Side-chain substitutions in a nanobody against a DUF952 protein

The starting design is a 122-residue nanobody that rests all three CDRs against a mostly loop-built surface of its target, a DUF952 domain-containing protein from Alphaproteobacteria. Nothing here is measured in a lab: the structures are predicted, and each outcome reflects a computed assessment of the interface.

Target sequence: MTAVFKILSLDDWADARRAGVVAPAPIDVKDGCIHLSAEDQVLETARLHFAGRDDLVAVEFAAEDFGDALKWEASRGGALFPHLYAPLPASKAIRARRLSRRISGRYELGEVVS

Starting nanobody: QVQLQESGGGLVQAGGSLRLSCAASGTIFGIPLMGWYRQAPGKEREFVATIFKGQGADYADSVKGRFTISRDNAKNTVYLQMNSLKPEDTAVYYCAVWALVDLDTLTVKPYWGQGTQVTVSS

Computed backbone of the complex, before any changes:
Amino acid sequence: MTAVFKILSLDDWADARRAGVVAPAPIDVKDGCIHLSAEDQVLETARLHFAGRDDLVAVEFAAEDFGDALKWEASRGGALFPHLYAPLPASKAIRARRLSRRISGRYELGEVVS
Amino acid sequence: QVQLQESGGGLVQAGGSLRLSCAASGTIFGIPLMGWYRQAPGKEREFVATIFKGQGADYADSVKGRFTISRDNAKNTVYLQMNSLKPEDTAVYYCAVWALVDLDTLTVKPYWGQGTQVTVSS
Repeated sequence: MTAVFKILSLDDWADARRAGVVAPAPIDVKDGCIHLSAEDQVLETARLHFAGRDDLVAVEFAAEDFGDALKWEASRGGALFPHLYAPLPASKAIRARRLSRRISGRYELGEVVS
Repeated sequence: QVQLQESGGGLVQAGGSLRLSCAASGTIFGIPLMGWYRQAPGKEREFVATIFKGQGADYADSVKGRFTISRDNAKNTVYLQMNSLKPEDTAVYYCAVWALVDLDTLTVKPYWGQGTQVTVSS
């Protein structure tokens, strides 16, 4: 199982669970796909694009659940990132973990919140 | 500001077909995600299908292979082709859109239709 992650606010994750689907974020709207992160990318993504936020969760999914709709494509720094060209169902979430900020400002995966 | 109009519901015999339509109107800069939900009497609203802008779709297990979601982006309209209908498909069907209504923030908001009744007789 290859883990991929979507970073959301707590409120957006609550909304996604009620609607059964994760709403596209602004970057997803801009690029026409759902942006996800691999396990070794999620903390850097939080640091680079969500800095200063204390209301974030990383929601874990299995890449295998999406078949051909999930594509690994070059993005920042030339590394391959998982892009989903289909809806992201909330029911496929494995768990959601809080992204906690240390005093240094670095993120780490924290407690399971759902 | 964003209004949804469902149509195409009705009464049909088991094994029959219906095609639902839902047109979105108002101040809309784009619709990245559209979908269909349903609610039977005394039950919670449940997911039926969603479709990404012109790309992939996702379906509830109970309707896979029988229902097909599609969209016409020029008309801001989503469709649900419902084949091989069963009495358990009886419900009010609601369309939903996640519409881009603010170009500065690129934030989408969900909007829901009033619903259209589908009744499948045995």

Numbering runs sequentially along each chain, without an antibody scheme, and every substitution is in the nanobody. Its CDR1 residues Pro32 and Leu33 meet at target Pro24. In CDR2, Thr50, Phe52 and Asp58 gather around target Pro87. From CDR3, Trp98 covers target Val21 and Ala23, and Leu106 reaches target Pro26. Framework Tyr37 hydrogen bonds to the backbone of target Ala19.

The first candidate changes Phe52 to Asn and Leu106 to Phe. Phe52 lies against target Gly32, Cys33, Ile34, Ala86 and Pro87, and Leu106 against Pro26. It ranks far worse than the start, with no reliable binding mode. A small amide is probably a poor cover for that nonpolar patch, though either substitution could be responsible.

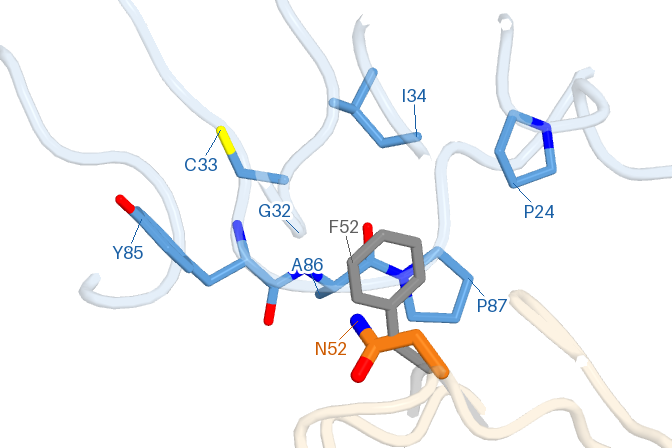
Phe52 to Asn overlaid on the earlier pose near target Cys33, Ile34 and Pro87, with the old side chain gray, the new one orange and target residues blue. These views use one predicted model apiece and draw its polar contacts as dashes; only those that persist from model to model count as bonds in the text.

Next come Leu106 to Tyr, at the contact with target Pro26, and Val108 to Met, which grazes target Ala23, Pro24 and Val29. Computed binding goes down sharply, and the placement becomes uncertain. Both side chains grow, so crowding is plausible.

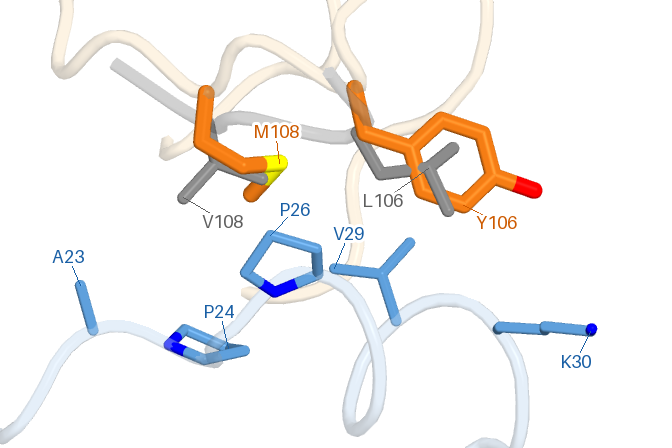
Leu106 to Tyr and Val108 to Met near target Pro24, Pro26 and Val29.

In CDR2, Gln55 to Gly and Gly56 to Val alter residues that only brush target Tyr85 and, for Gly56, Ala86 and Pro87. The ranking is essentially unchanged. Val56 settles against target Tyr85 and Ala86 while Gly55 makes no lasting contact, apparently an even trade. The start remains the best design so far.

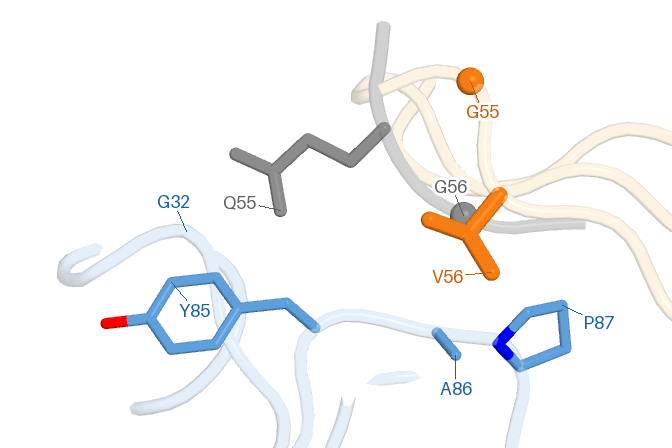
Gly56 to Val and Gln55 to Gly beside target Tyr85, Ala86 and Pro87.

The same lightly touching pair is then changed by Gln55 to Met and Gly56 to Ile. This brings a large predicted loss and no dependable pose. Isoleucine may exceed the room that accommodates valine, although methionine could also be the problem.

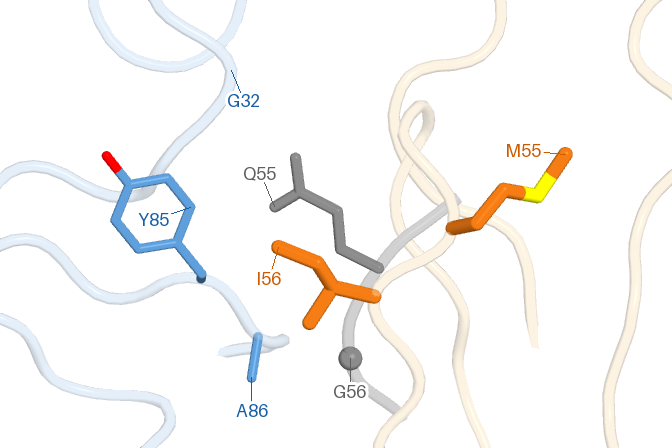
Gly56 to Ile and Gln55 to Met near target Tyr85 and Ala86.

Another candidate pairs Leu100 to Phe with Val108 to Ile, two CDR3 positions that skim target Val29. It is a much poorer predicted binder and cannot be placed with confidence. Added bulk might disturb how the loop sits.

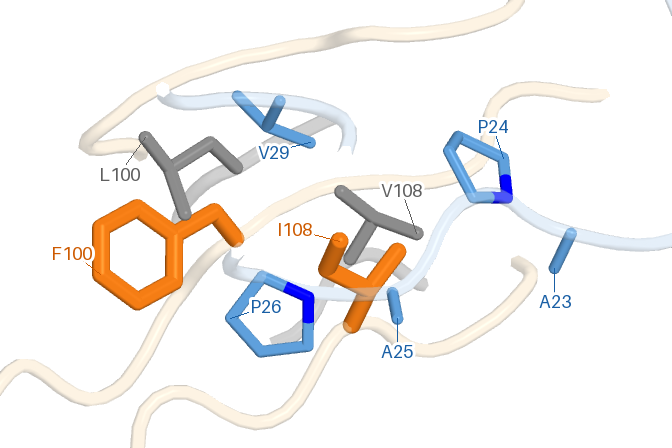
Val108 to Ile and Leu100 to Phe around target Pro24, Pro26 and Val29.

Ile51 to Asn, at a residue scarcely touching target Pro87, comes with Phe52 to Trp on the patch around target Ile34. The pair underperforms badly in silico, leaving the pose unresolved. Tryptophan may be too large, or losing the usually inward-facing isoleucine may unsettle CDR2.

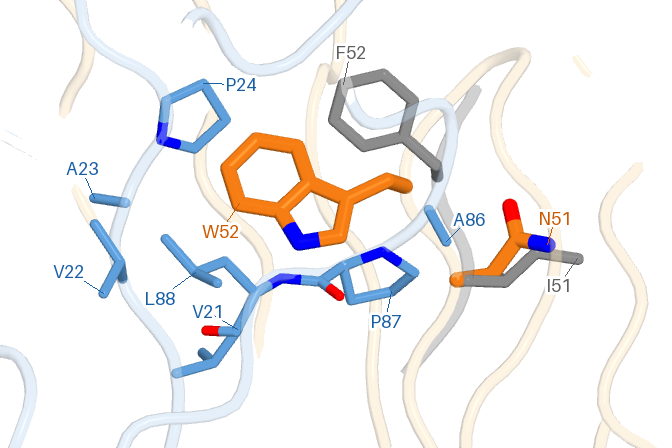
Phe52 to Trp and Ile51 to Asn overlaid on the earlier pose, with target Pro24, Ala86 and Pro87.

Trp98 to Leu replaces the ring on target Val21 and Ala23, and Leu100 to Gln alters a faint contact with target Val29. The candidate ranks far worse, with no trustworthy complex. Both substitutions remove nonpolar surface, which this site probably needs.

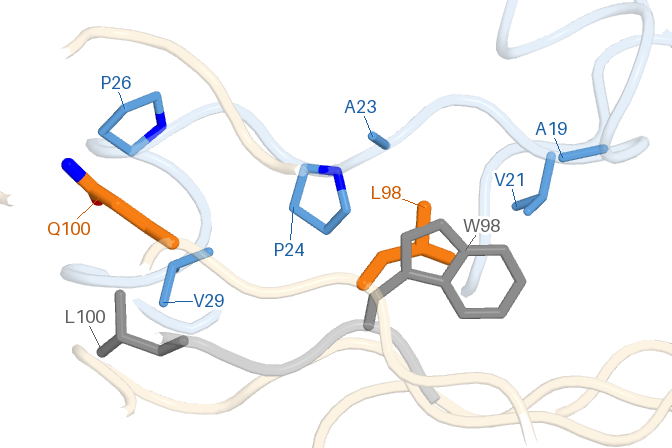
Trp98 to Leu and Leu100 to Gln near target Val21, Ala23 and Val29.

Pro32 to Leu, where proline touches target Pro24 and Val29, is combined with Leu106 to Glu beside target Pro26. The result is a predicted gain, making this the best design so far. Leu32 keeps the proline's partners and adds target Asp28 and Gly32, while Glu106 forms a salt bridge with target Arg53. Trp98 picks up target Pro24, and Leu100 and Val108 meet Pro26, though Phe52 leaves target Gly32. Broader packing and charge pairing may both contribute.

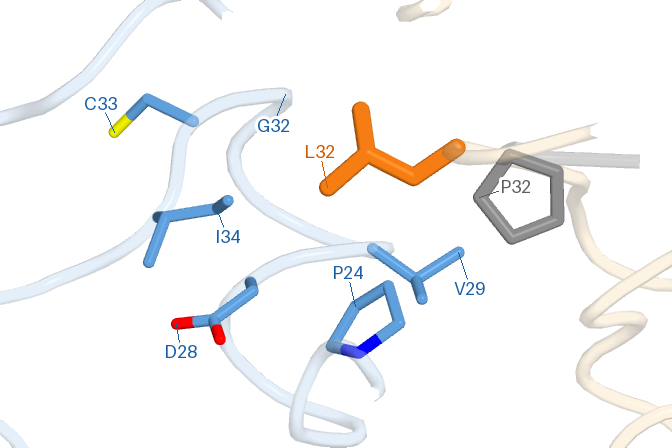
Pro32 to Leu among target Pro24, Asp28, Val29 and Gly32.

On that background, Leu32 to Asn changes those CDR1 contacts, and Phe52 to Met changes the residue on target Cys33, Ile34 and Tyr85 through Pro87. Computed binding holds about level, and neither is kept. Asn32 hydrogen bonds to the backbone of target Asp28, and Met52 retains all the ring's partners except Tyr85. Thr50 loses target Val21 and Asp58 loses target Pro89, so small gains and losses may cancel.

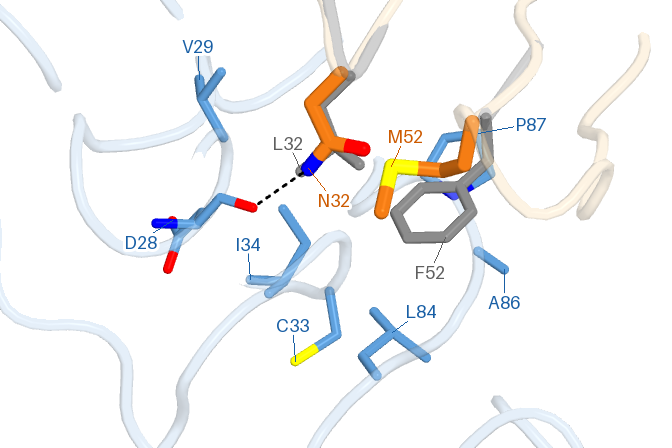
Phe52 to Met and Leu32 to Asn with target Asp28, Val29, Ile34 and Pro87.

Leu32 to Tyr, between target Pro24 and Gly32, is tried with Glu106 to Trp, at the bridge to target Arg53. A steep predicted loss follows, without a credible pose. Every aromatic tried at 106 accompanies such a drop, suggesting a poor fit, though none appears alone.

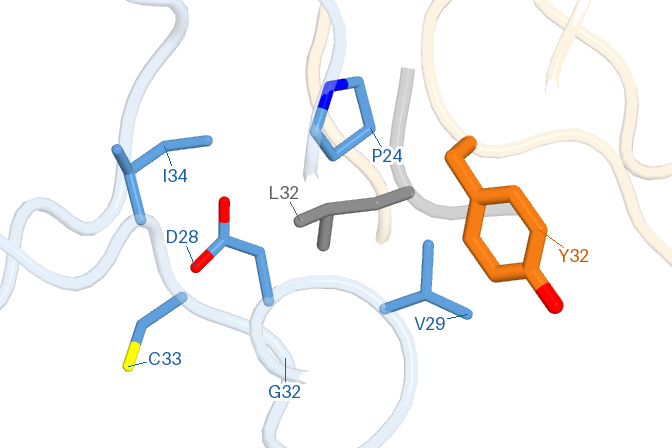
Leu32 to Tyr near target Pro24, Asp28, Val29 and Gly32.

Leu33 to Tyr enlarges a residue nestled among target Val21, Pro24 and Pro87, while Val108 to Asn changes one resting on target Pro26. This ranks far below the best design so far. Tyr33 adds target Ile34 and hydrogen bonds to the backbone of target Val22 and Leu88, and Asn108 bonds to target Asp12. However, Thr50 loses target Val21, Phe52 loses Ile34, and the Arg53 bridge disappears. The tyrosine may be displacing its neighbors.

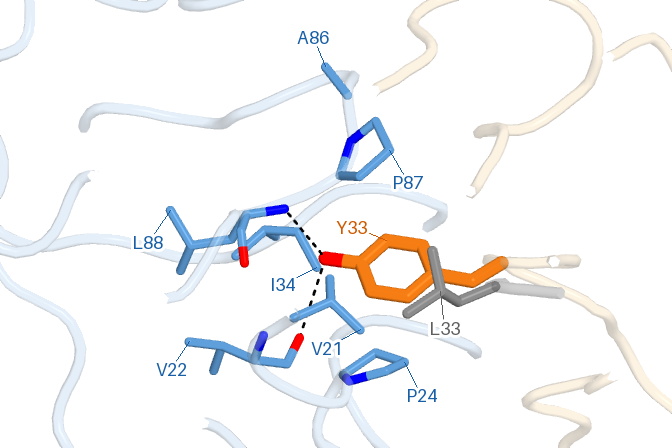
Leu33 to Tyr with target Val21, Val22, Ile34 and Leu88.

Leu33 to Tyr returns alongside Phe52 to Leu, at the residue spanning target Ile34 and Pro87. Computed binding falls a long way. Tyr33 makes the same bonds and Glu106 switches to target Lys30, but Leu52 misses target Cys33 and Ile34. Tyrosine is the common suspect in both candidates; its hydrogen bonds may not repay burying a bulkier, more polar group.

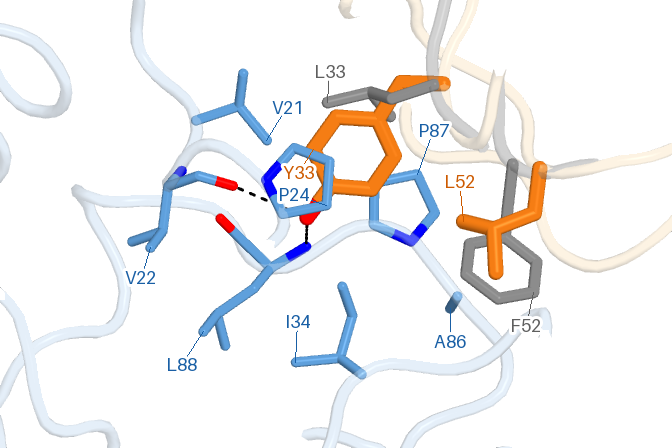
Phe52 to Leu and Leu33 to Tyr around target Val22, Ile34, Pro87 and Leu88.

Gly56 to Ala, at the light contact with target Tyr85 through Pro87, is paired with Pro110 to Leu, which has no stable target partner. The candidate outperforms in silico and becomes the best design so far. Ala56 rests on target Ala86, and Leu110 stays off the target. Glu106 trades target Arg53 for Lys30 and touches Pro26, while Thr50 loses target Val21. The methyl may fill a small gap, or Leu110 may act through CDR3's shape.

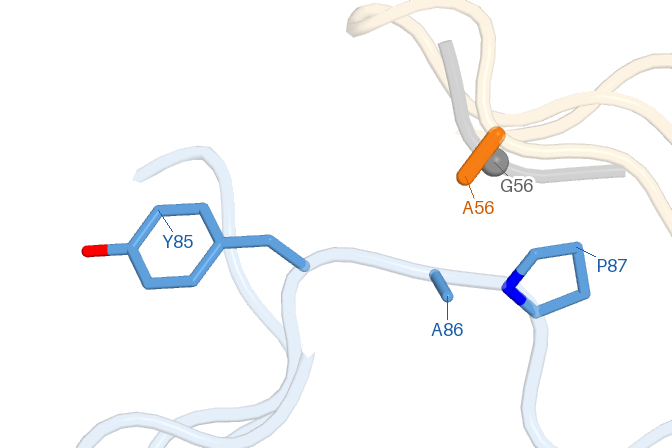
Gly56 to Ala beside target Tyr85, Ala86 and Pro87.

Trp98 to His shrinks the ring over target Val21, Ala23 and Pro24, and Leu100 to Phe enlarges the residue on target Val29. The outcome is a predicted loss. Phe100 adds target Lys30, but His98 no longer reaches Val21, which may be the costlier change.

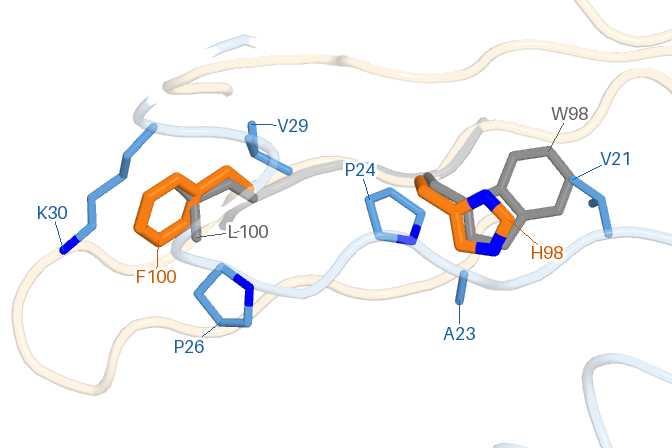
Trp98 to His and Leu100 to Phe with target Val21, Ala23, Val29 and Lys30.

Phe52 to Met, on the target's Ile34 and Pro87 patch, now comes with Lys109 to Leu, a position without persistent target contact. This is a better predicted binder, and both carry forward. Met52 keeps target Ile34 and Tyr85 through Pro87 but lets go of Cys33, and Leu109 remains out of contact. The contacts do not explain the gain, and methionine's earlier pairing was neutral, so credit stays uncertain.

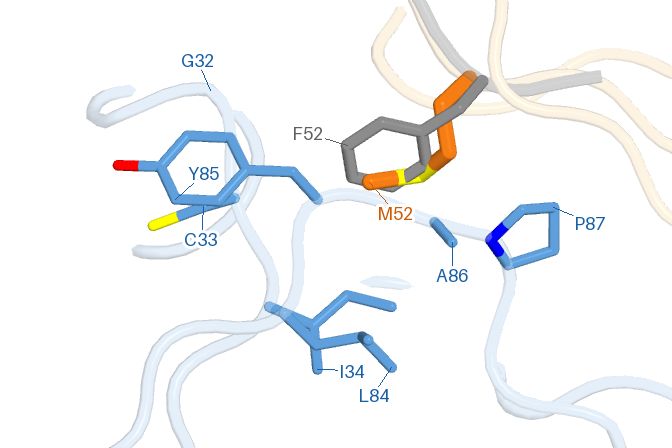
Phe52 to Met with target Cys33, Ile34, Tyr85 and Pro87.

Thr50 to Ile, against target Pro87, accompanies Leu100 to Pro, against target Val29 and Lys30. Computed binding goes down. Ile50 keeps Pro87, but Pro100 holds only Val29. Leu32 also loses target Cys33, Met52 loses Ile34 and Asp58 loses Pro87, hinting at a generally looser fit.

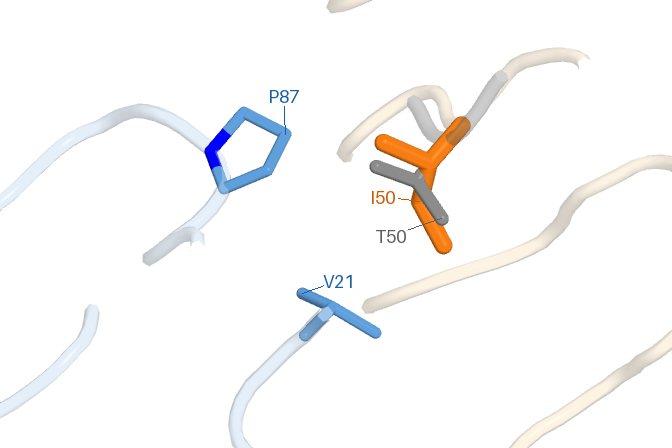
Thr50 to Ile near target Val21 and Pro87.

Ile31 to Tyr changes a marginal contact with target Val29, and Val108 to Thr changes the residue on target Pro26. The candidate ranks worse. Tyr31 finds no steady partner, Thr108 merely skims the target, and Leu32 loses target Cys33. A hydroxyl probably suits the proline ring less well than a methyl does.

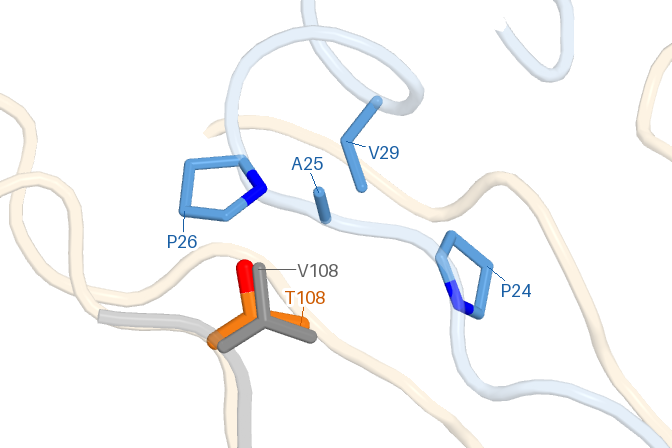
Val108 to Thr beside target Pro24, Ala25, Pro26 and Val29.

Leu32 to Lys replaces a residue touching target Pro24, Asp28, Val29, Gly32 and Cys33, while Asp58 to Phe replaces one on target Pro87. It underperforms heavily in silico. The nanobody adopts a different pose, with Lys32 just grazing target Val29 and Phe58 against target Asp68, Ala69, Lys71 and Tyr85. Burying a charge at 32 may be unfavorable, or the new ring may prefer another surface.

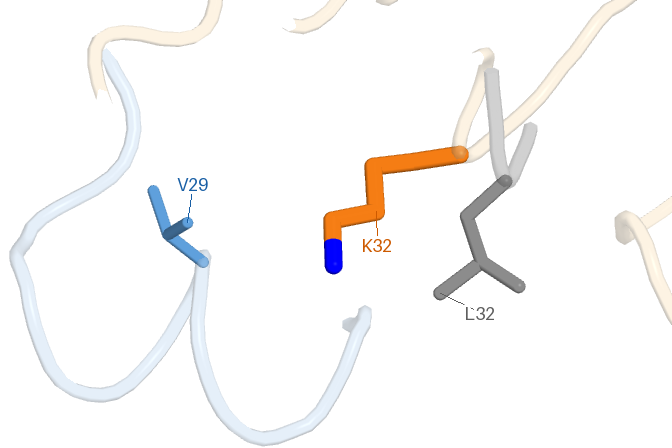
Leu32 to Lys near target Val29, with the earlier binder overlaid on this candidate's pose.

The best design overall carries Pro32 to Leu, Phe52 to Met, Gly56 to Ala, Leu106 to Glu, Lys109 to Leu and Pro110 to Leu. It ranks far better than the start, with a confidently predicted interface.

Final nanobody: QVQLQESGGGLVQAGGSLRLSCAASGTIFGILLMGWYRQAPGKEREFVATIMKGQAADYADSVKGRFTISRDNAKNTVYLQMNSLKPEDTAVYYCAVWALVDLDTETVLLYWGQGTQVTVSS

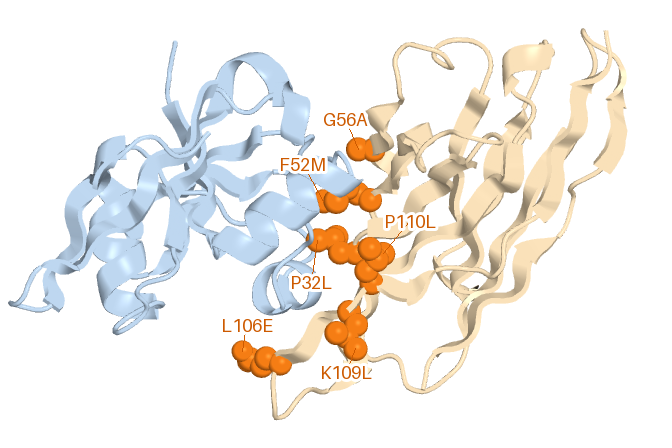
The whole final complex, with the target pale blue, the nanobody pale orange and the substituted side chains as orange spheres.

The predictions favor close, mostly nonpolar coverage of this target, although paired substitutions leave each individual preference tentative. In CDR1, they favor Leu32 along target Pro24 and Asp28 through Cys33, with asparagine apparently tolerated, and Leu33 between target Val21, Pro24 and Pro87. In CDR2, methionine or phenylalanine at 52 covers target Ile34 and Pro87, Thr50 and Asp58 flank that proline, and a small residue at 56 meets target Ala86. Framework Tyr37 supplies the bond to target Ala19.

In CDR3, they favor the broad Trp98 ring over target Val21, Ala23 and Pro24, Leu100 on target Val29 and Lys30, Val108 on target Pro26, and an acidic residue at 106 within reach of target Lys30. They disfavor candidates with tyrosine at 32 or 33, lysine at 32, aromatics at 106, a smaller side chain at 98, or any tested replacement at 100 or 108, even when new hydrogen bonds appear.